# Substitutions in an antibody Fv against RimM

The target is ribosome maturation factor RimM from Sphingomonadaceae: MPTDKPVTLAVVAGAHGVTGEVRLKLFGEGVAALKRYRAFNDSALTVEKLREDGKGGAVARLAGVTDRNAAEALRGTLLTV

The starting Fv, with heavy (HC) and light (LC) chains each numbered sequentially: VH: DVQLQESGPSLVKPSQTLSLTCSVTGDLKRVGIMSWIRKFPGNRLEYMGYVLDPRNLGYNPSLKSRISITRDTSKNQYYLDLNSVTTEDTATYYCANLFLDYWGQGTLVTVSA VL: DIVLTQSPATLSVTPGNSVSLSCRASQSISDSLHWYQQKSHESPRLLIKFASSSDSGIPSRFSGSGSGTDFTLSINSVETEDFGMYFCQQDSGWSSTFGGGTKLEIK

Predicted structure:
């Protein structure tokens, strides 16, 4: 089995609110694993803020994502390290 | 910008394995996690399971002993194998992404002697 | 597993009138409830995600509400193209389930 595949921690489920935050569906260890990293996808995605949503997921602010349409366009994006 | 298409036999005999392929074209990053769903006669939908990779997959518990969902990233294809079928497995089978906003056209599979 | 119960099973309506379709979850799923339309010989089409958020390109006459266990899809001024099956679906975990569907038919 190859050992060079990215480890996937989350997937963007869509926009949260109107200012560009995203909803995350979490794999594995949940939000604690995401807090260990700030950059994802070979540094193409940077998490500026992260909070739990109280139902097993998280809400994140991603650098450069500033409105609902931009956040919604990320639906389906994997967050990998 | 993403297209999904199911293919495989339309008729399978009881006790055989039903094998289907989902071919993906377009923006492959939007279909990183694939699901299989079936619709029975009478319009009941059943989520069958999903696959991201061999470490990240999940199956409907009612099917767990008979189902395998796999992928071949070099061919942009996903596969469903359902073992030991009975007439109660007659359904239209769909592939879709995880969030179920991209669906294939569906393929009817009849299980009959 | 989480059971979704849709009611009514069949809803007959004259075009131009408004209707509401119900979906009830066997346990709280917060807002992880999504609505689909399926017409004859077509694949399901996502209408509403996260209980109340319209998917892109969905006519404004479709709206969703609810949280927890009780959810409603409303269709304001039903049009002839709206007849078909409507399903709710939950994905609060990784194992998804569907409701039994409501058939919307012309009266």
């Amino acid at each position: 089995m190859p050992t060079d595949k990215p480890v996937t921690l989350a997937v963007v489920a869509g926009a949260h609110g109107v200012t560009g935050e995203v909803r995350l569906k979490l794999f594995g260890e949940g939000v604690a694993a995401l807090k260990r990293y700030r950059a994802f996808n070979d540094s193409a995605l940077t998490v500026e803020k992260l909070r739990e949503d109280g139902k097993g997921g998280a809400v994140a602010r991603l650098a450069g994502v500033t409105d609902r349409n931009a956040a919604e366009a990320l639906r389906g994006t994997l967050l990998t390290v | 910008d993403v297209q999904l298409q199911e293919s495989g036999p339309s008729l399978v005999k009881p006790s055989q394995t039903l094998s289907l392929t989902c071919s993906v074209t377009g923006d492959l990053k939007r279909v990183g996690i694939m699901s299989w769903i079936r619709k029975f006669p009478g319009n009941r939908l059943e989520y069958m399971g999903y696959v991201l990779d061999p470490r990240n997959l999940g199956y409907n518990p009612s099917l767990k002993s008979r189902i395998s969902i796999t992928r071949d990233t070099s061919k942009n294809q996903y596969y469903l194998d359902l073992n030991s079928v009975t007439t109660e497995d007659t359904a239209t089978y769909y592939c879709a992404n995880l969030f179920l906003d991209y669906w294939g056209q569906g393929t009817l599979v009849t299980v009959s002697a | 597993d989480i059971v979704l119960t849709q009611s009514p099973a069949t809803l007959s309506v004259t075009p131009g009138n408004s209707v509401s379709l119900s979906c009830r979850a066997s346990q709280s799923i917060s807002d992880s409830l999504h609505w689909y339309q399926q017409k004859s010989h077509e694949s399901p089409r996502l209408l509403i995600k996260f209980a109340s958020s319209s998917d892109s390109g969905i006519p404004s006459r479709f709206s969703g509400s609810g949280s927890g266990t009780d959810f409603t899809l409303s269709i304001n001024s039903v049009e002839t193209e709206d007849f078909g099956m409507y399903f709710c679906q939950q994905d609060s975990g990784w194992s998804s389930t569907f409701g039994g569907g409501t058939k919307l038919e012309i009266k």

All structures and changes in binding here are computed, not measured.

## LC I29→V and LC W94→N

The first candidate pairs LC I29→V in CDR-L1 with LC W94→N in CDR-L3. The isoleucine has no stable target contact, while the tryptophan lies against target K25 and F27.

Scoring places predicted binding above that of the starting design, so this becomes the baseline. Neither new residue makes a lasting contact. HC L98 now meets target K25, which loses its hydrogen bonds to the LC D91 and G93 backbones. These contacts don't readily explain the gain.

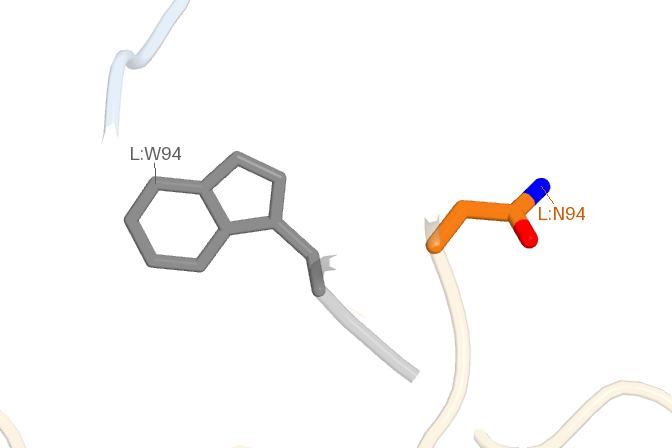
LC W94→N, with the old side chain gray and the new one orange; target residues, blue in close-ups, are too distant to appear here. Here and below, any dashes link polar atoms that lie close in one sampled model; the text follows the consensus of the predictions, so the two can differ.

## HC F99→W and HC D101→E

HC F99→W and HC D101→E both fall in CDR-H3. The phenylalanine covers target V11, V12, A13 and R75, and the aspartate forms a salt bridge with that arginine.

The pair is predicted to weaken binding sharply and is dropped. No reliable pose emerges. Both substitutions keep the general chemistry but add size, so the site may have little spare room.

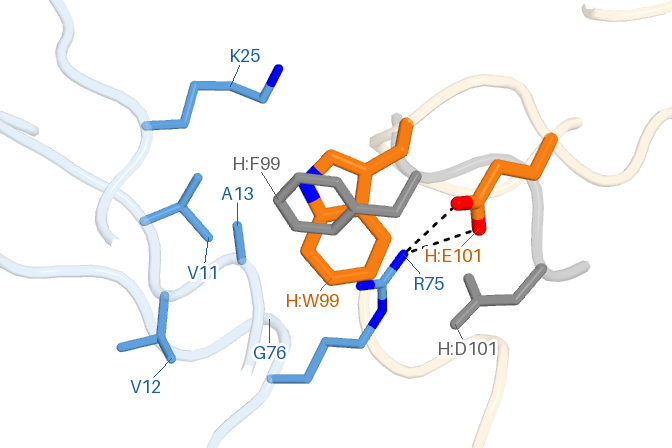
HC F99→W and HC D101→E with target V11, V12, A13 and R75.

## HC Y50→M and HC D101→Y

HC Y50→M replaces a CDR-H2 ring resting on target F27, and HC D101→Y removes the acid paired with target R75.

Modelling suggests a large loss of affinity, so the baseline stays. The methionine only grazes target F27, while the new tyrosine lies along target R75 and hydrogen-bonds to its backbone. LC D55 picks up a salt bridge to that arginine, but the new contacts apparently cannot replace the old ones.

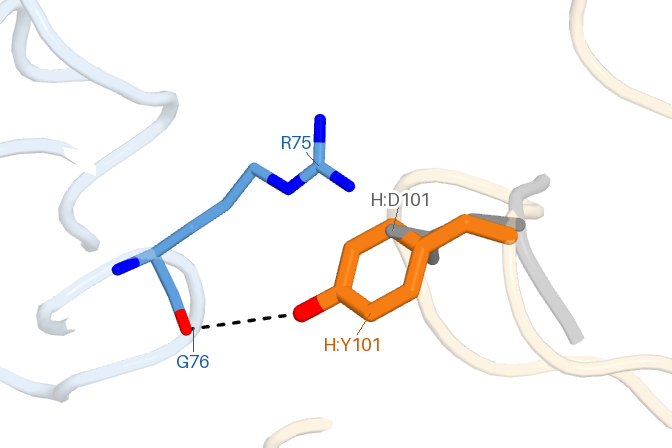
HC D101→Y beside target R75 and G76.

## HC L98→N and LC D31→G

HC L98→N changes the CDR-H3 leucine that touches target K25. LC D31→G removes a CDR-L1 acid bridging target R23 and K55.

The variant shows far poorer predicted binding and is set aside. Its placement is too uncertain to read contacts from, though giving up nonpolar packing and two salt bridges together is a plausible cause.

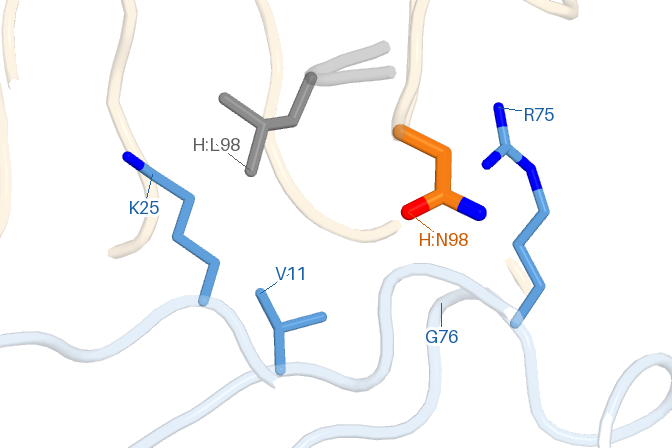
HC L98→N with target V11, K25, R75 and G76.

## HC F99→Y and LC S30→Y

HC F99→Y adds a hydroxyl to the ring over target V11, V12, A13 and R75. LC S30→Y enlarges a CDR-L1 serine that just reaches target K55.

Modelled with the target, this is seemingly a much weaker binder, and it is not kept. It has no dependable pose. Burying a hydroxyl on a largely nonpolar patch could be costly, but so could the added LC bulk.

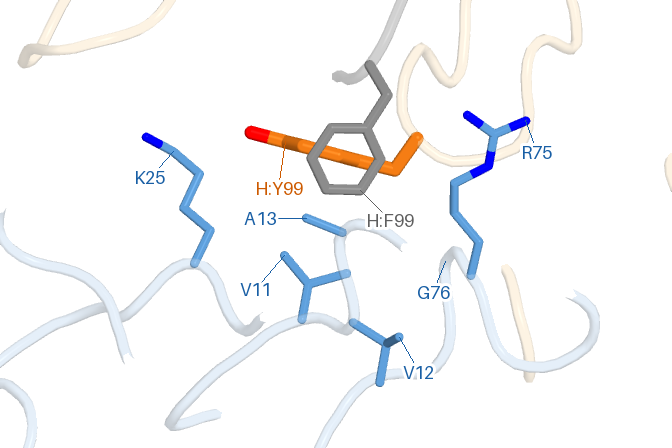
HC F99→Y with target V11, V12, A13 and R75.

## HC I33→V and HC F99→V

HC I33→V trims a CDR-H1 residue touching target V11, F27 and L78. HC F99→V takes the ring off target V11, V12, A13 and R75.

The mutant is expected to bind less avidly than the baseline, which stands. HC V33 retains only a faint contact with target L78. HC V99 reaches target V11, R75 and G76 but misses V12 and A13, while HC L98 shifts from target K25 to V11 and F27. The valines probably cover too little surface.

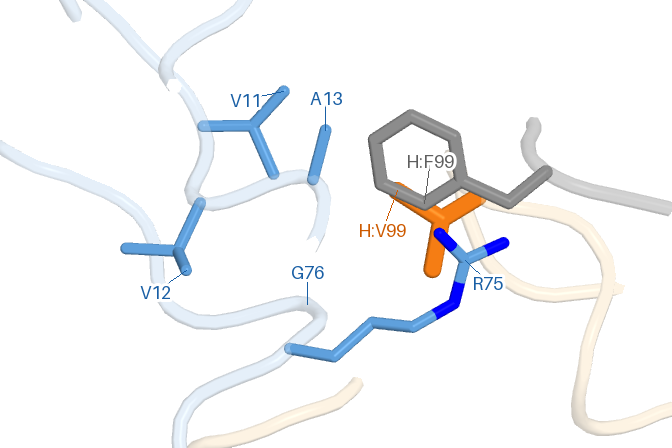
HC F99→V with target V11, V12, A13, R75 and G76.

## HC L98→Y and HC F99→K

HC L98→Y and HC F99→K alter neighbours that contact, respectively, target K25 and the target patch of V11, V12, A13 and R75.

Predicted binding falls far below the baseline, so neither is kept. The Fv docks differently, with HC Y98 on target N69, A70 and A73 and HC K99 on target D67. A charge probably suits the original nonpolar patch poorly, although the tyrosine may also drive the move.

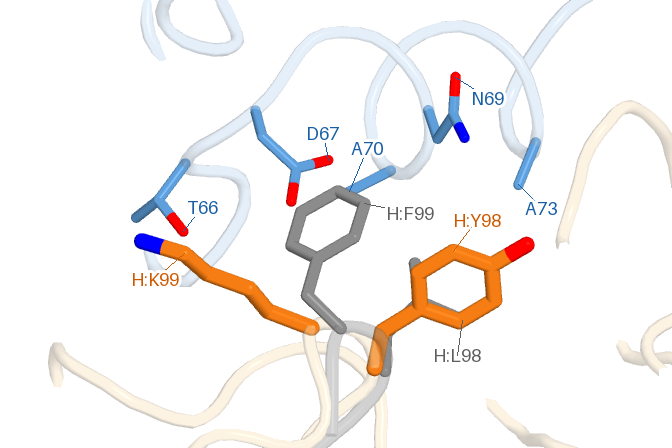
HC L98→Y and HC F99→K with target D67, N69, A70 and A73.

## HC F99→A and LC F50→Q

HC F99→A removes the ring on target V11, V12, A13 and R75, and LC F50→Q removes a CDR-L2 ring on target A13 and R23.

Together they are predicted to weaken binding greatly, and both are discarded. No convincing pose is found, perhaps because target A13 loses both its aromatic partners.

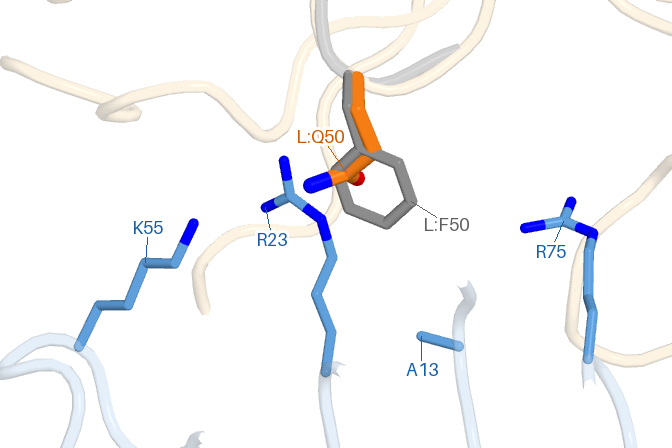
LC F50→Q with target A13, R23, K55 and R75.

## LC S53→D and LC S92→V

LC S53→D puts an acid where a CDR-L2 serine hydrogen-bonds to target R68. LC S92→V changes a CDR-L3 serine with no consistent contact.

Modelling suggests that the Fv gains affinity, making this the new baseline. LC D53 forms a salt bridge with target R68, LC V92 brushes target K55, and the LC G93 backbone regains its hydrogen bond to target K25. Charge pairing is an appealing explanation, but neither substitution is tested alone.

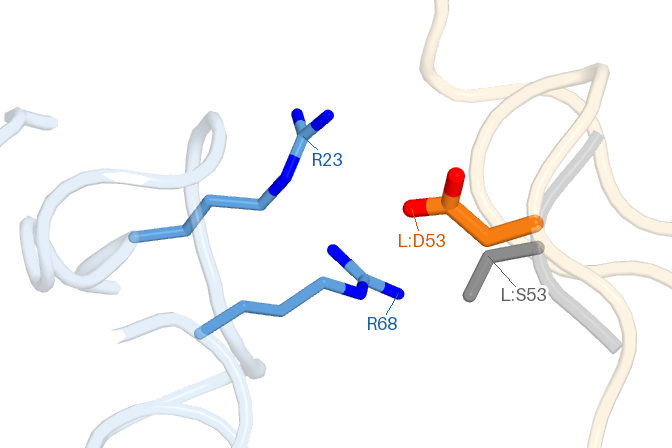
LC S53→D near target R23 and R68.

## HC N56→I and HC G58→Y

HC N56→I and HC G58→Y sit in CDR-H2. The asparagine touches target F27, and the glycine has no regular partner on the target.

This variant shows better predicted binding, and both substitutions join the baseline. HC I56 spans target T8 and F27, while HC Y58 makes no persistent contact. HC Y50 gains target K25 and HC L52 gains target L78, though HC I33 loses target V11. Isoleucine likely suits this nonpolar surface better than an amide does, and the tyrosine might help by shaping the loop.

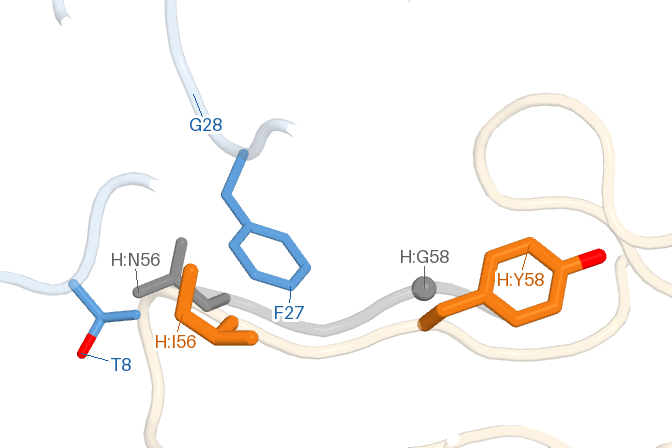
HC N56→I and HC G58→Y with target T8, F27 and G28.

## LC F50→D and LC D53→Q

LC F50→D swaps the ring on target A13 and R23 for an acid. LC D53→Q neutralizes the partner of target R68.

In the modelled complex this looks like a weaker binder, so the baseline holds. LC D50 hardly reaches target R23, and LC Q53 keeps only a hydrogen bond to target R68. Framework residue LC K49 stops packing against target R75 but sits near its like charge. Both packing and charge matching seem to suffer.

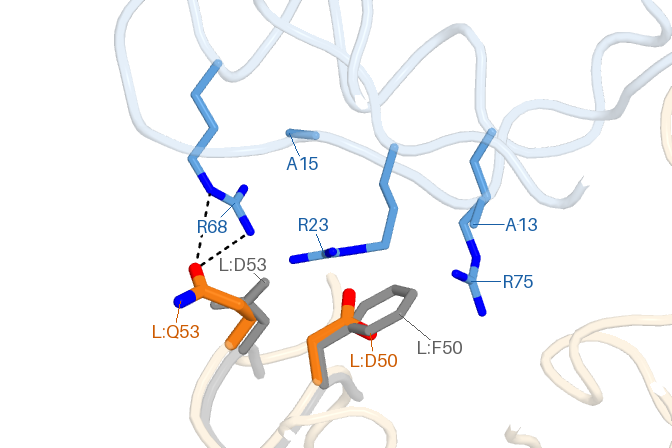
LC F50→D and LC D53→Q with target A13, R23, R68 and R75.

## LC S30→G and LC S32→Y

LC S30→G and LC S32→Y replace two CDR-L1 serines. The first skims target K55 and the second hydrogen-bonds to it.

The mutant is expected to bind about as well as the baseline, which is retained. LC Y32 lies against target D53 and K55, hydrogen-bonding to the former. Target K55 gains a hydrogen bond to the LC S28 backbone but loses its salt bridge with LC D31, so the changes may simply cancel.

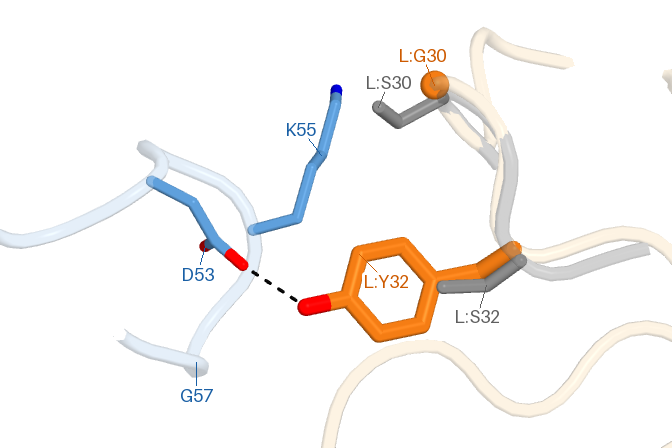
LC S30→G and LC S32→Y with target D53, K55 and G57.

## HC F99→Y and LC D31→L

HC F99→Y again modifies the ring on target V11, V12, A13 and R75, this time with LC D31→L, which replaces the acid serving target R23 and K55.

Scoring puts predicted binding far below the baseline, and the pair is dropped. The pose is unresolved. Both candidates carrying HC Y99 fare badly, which casts suspicion on the hydroxyl, but leucine's inability to form salt bridges may matter too.

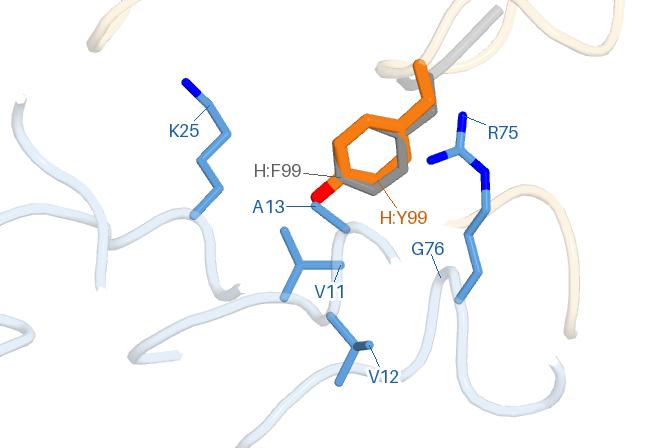
HC F99→Y among target V11, V12, A13, K25 and R75.

## LC D31→T and LC S32→N

LC D31→T replaces the acid bridging target R23 and K55, and LC S32→N replaces the serine bonded to that lysine.

These substitutions are predicted to weaken binding and are not adopted. LC T31 makes only glancing contact with target R23, and LC N32 finds no steady partner. Polarity alone seems insufficient opposite two positive charges.

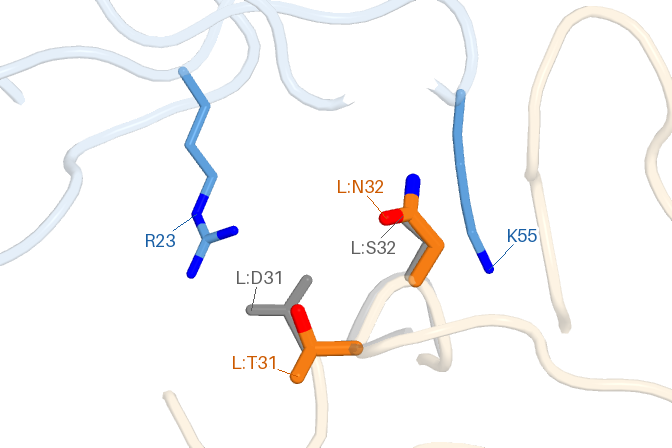
LC D31→T and LC S32→N with target R23 and K55.

## HC Y50→D and LC D31→N

HC Y50→D removes a ring lying on target K25 and F27. LC D31→N turns the acid paired with target R23 and K55 into an amide.

Modelling points to a steep drop in affinity, leaving the baseline in place. HC D50 has no stable contact, and LC N31 manages just a hydrogen bond to target R23. Lost aromatic packing and lost charge pairing could both contribute.

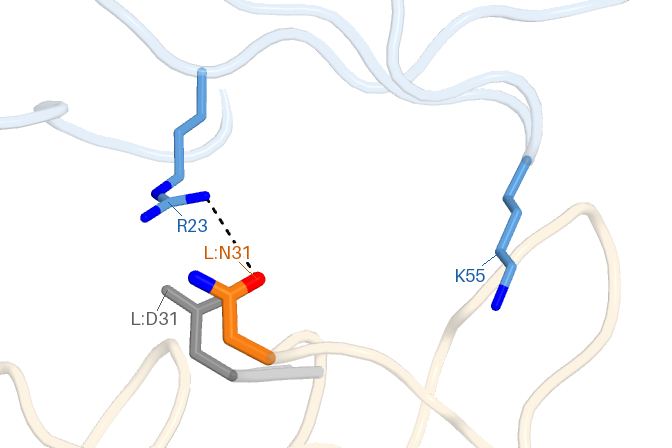
LC D31→N beside target R23 and K55.

## HC R55→L and HC D101→W

HC R55→L changes a CDR-H2 residue in marginal contact with target V7. HC D101→W replaces the salt-bridge partner of target R75.

The variant shows much poorer computed binding and is rejected. HC L55 makes no lasting contact, and HC W101 rests against target R75. HC Y50 and L98 both lose target K25. As with tyrosine and glutamate at HC 101, a larger side chain may disturb the fit that aspartate allows.

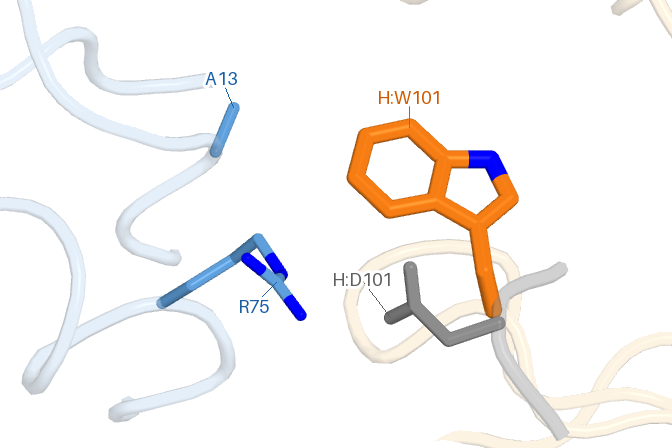
HC D101→W with target A13 and R75.

## HC I56→N and HC L98→G

HC I56→N restores the original residue where isoleucine contacts target T8 and F27. HC L98→G deletes the side chain on target K25.

As modelled, this appears to be a far weaker binder, so the baseline is unchanged. HC N56 touches only target F27, HC G98 has no steady contact, and HC I33 loses target L78. Reduced packing is the likely cause, and glycine may also loosen CDR-H3.

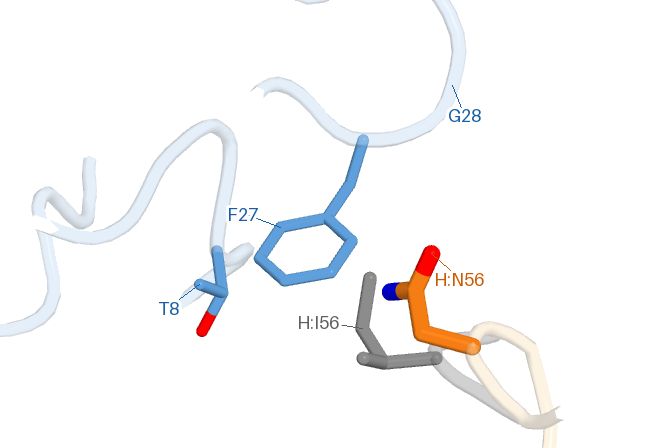
HC I56→N with target T8, F27 and G28.

## HC L52→V and HC F99→S

HC L52→V shortens a CDR-H2 residue on target T8 and L78. HC F99→S replaces the ring on target V11, V12, A13 and R75.

The mutant is expected to bind far less avidly than the baseline and is not kept. HC V52 still contacts target T8 and adds F27, whereas HC S99 scarcely reaches target R75. That suggests the missing ring matters, without isolating it.

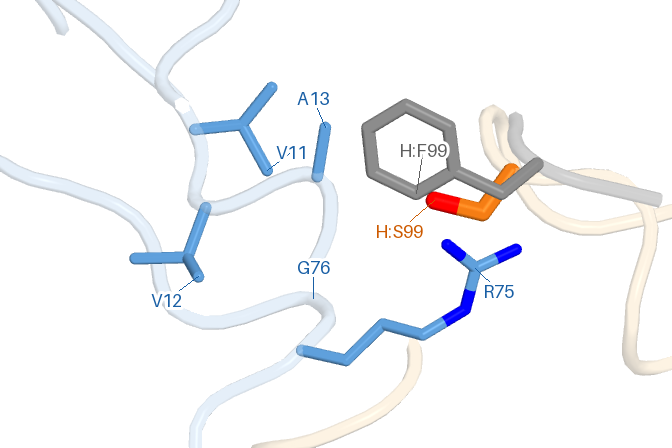
HC F99→S with target V11, V12, A13 and R75.

## The final design and what RimM wants

The best design carries HC N56→I and G58→Y with LC I29→V, S53→D, S92→V and W94→N. It is predicted to bind far better than the starting Fv, with a confidently modelled interface.

Its sequence: VH: DVQLQESGPSLVKPSQTLSLTCSVTGDLKRVGIMSWIRKFPGNRLEYMGYVLDPRILYYNPSLKSRISITRDTSKNQYYLDLNSVTTEDTATYYCANLFLDYWGQGTLVTVSA VL: DIVLTQSPATLSVTPGNSVSLSCRASQSVSDSLHWYQQKSHESPRLLIKFASDSDSGIPSRFSGSGSGTDFTLSINSVETEDFGMYFCQQDVGNSSTFGGGTKLEIK

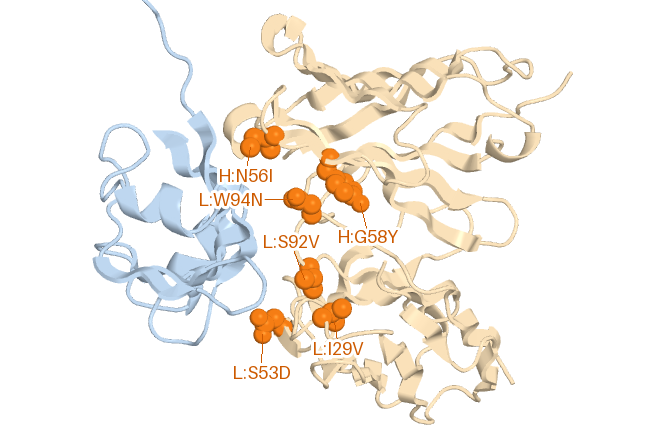
The final complex, with the target pale blue, the binder pale orange and side chains that differ from the start as orange spheres.

Because substitutions come in pairs, preferences at single positions are inferences. The predictions most consistently favor phenylalanine at HC 99, over target V11, V12, A13 and R75: every candidate replacing it does worse, whether the replacement is larger, smaller or charged. They also favor aromatic or sizeable aliphatic side chains around it. LC F50 covers target A13 and R23, HC L98 meets target K25, and HC I33, Y50, L52 and I56 share the surface around target T8, F27 and L78.

For the target's positive charges, the predictions favor aspartates: HC D101 for target R75, LC D31 for target R23 and K55, and LC D53 for target R68. LC 30 and 32 seem more forgiving, and LC 94 need not be aromatic. The changes to avoid, on these predictions, are neutralizing or enlarging those acids, shrinking the nonpolar contacts, and trading a well-packed ring for an acid just because an arginine or lysine is nearby.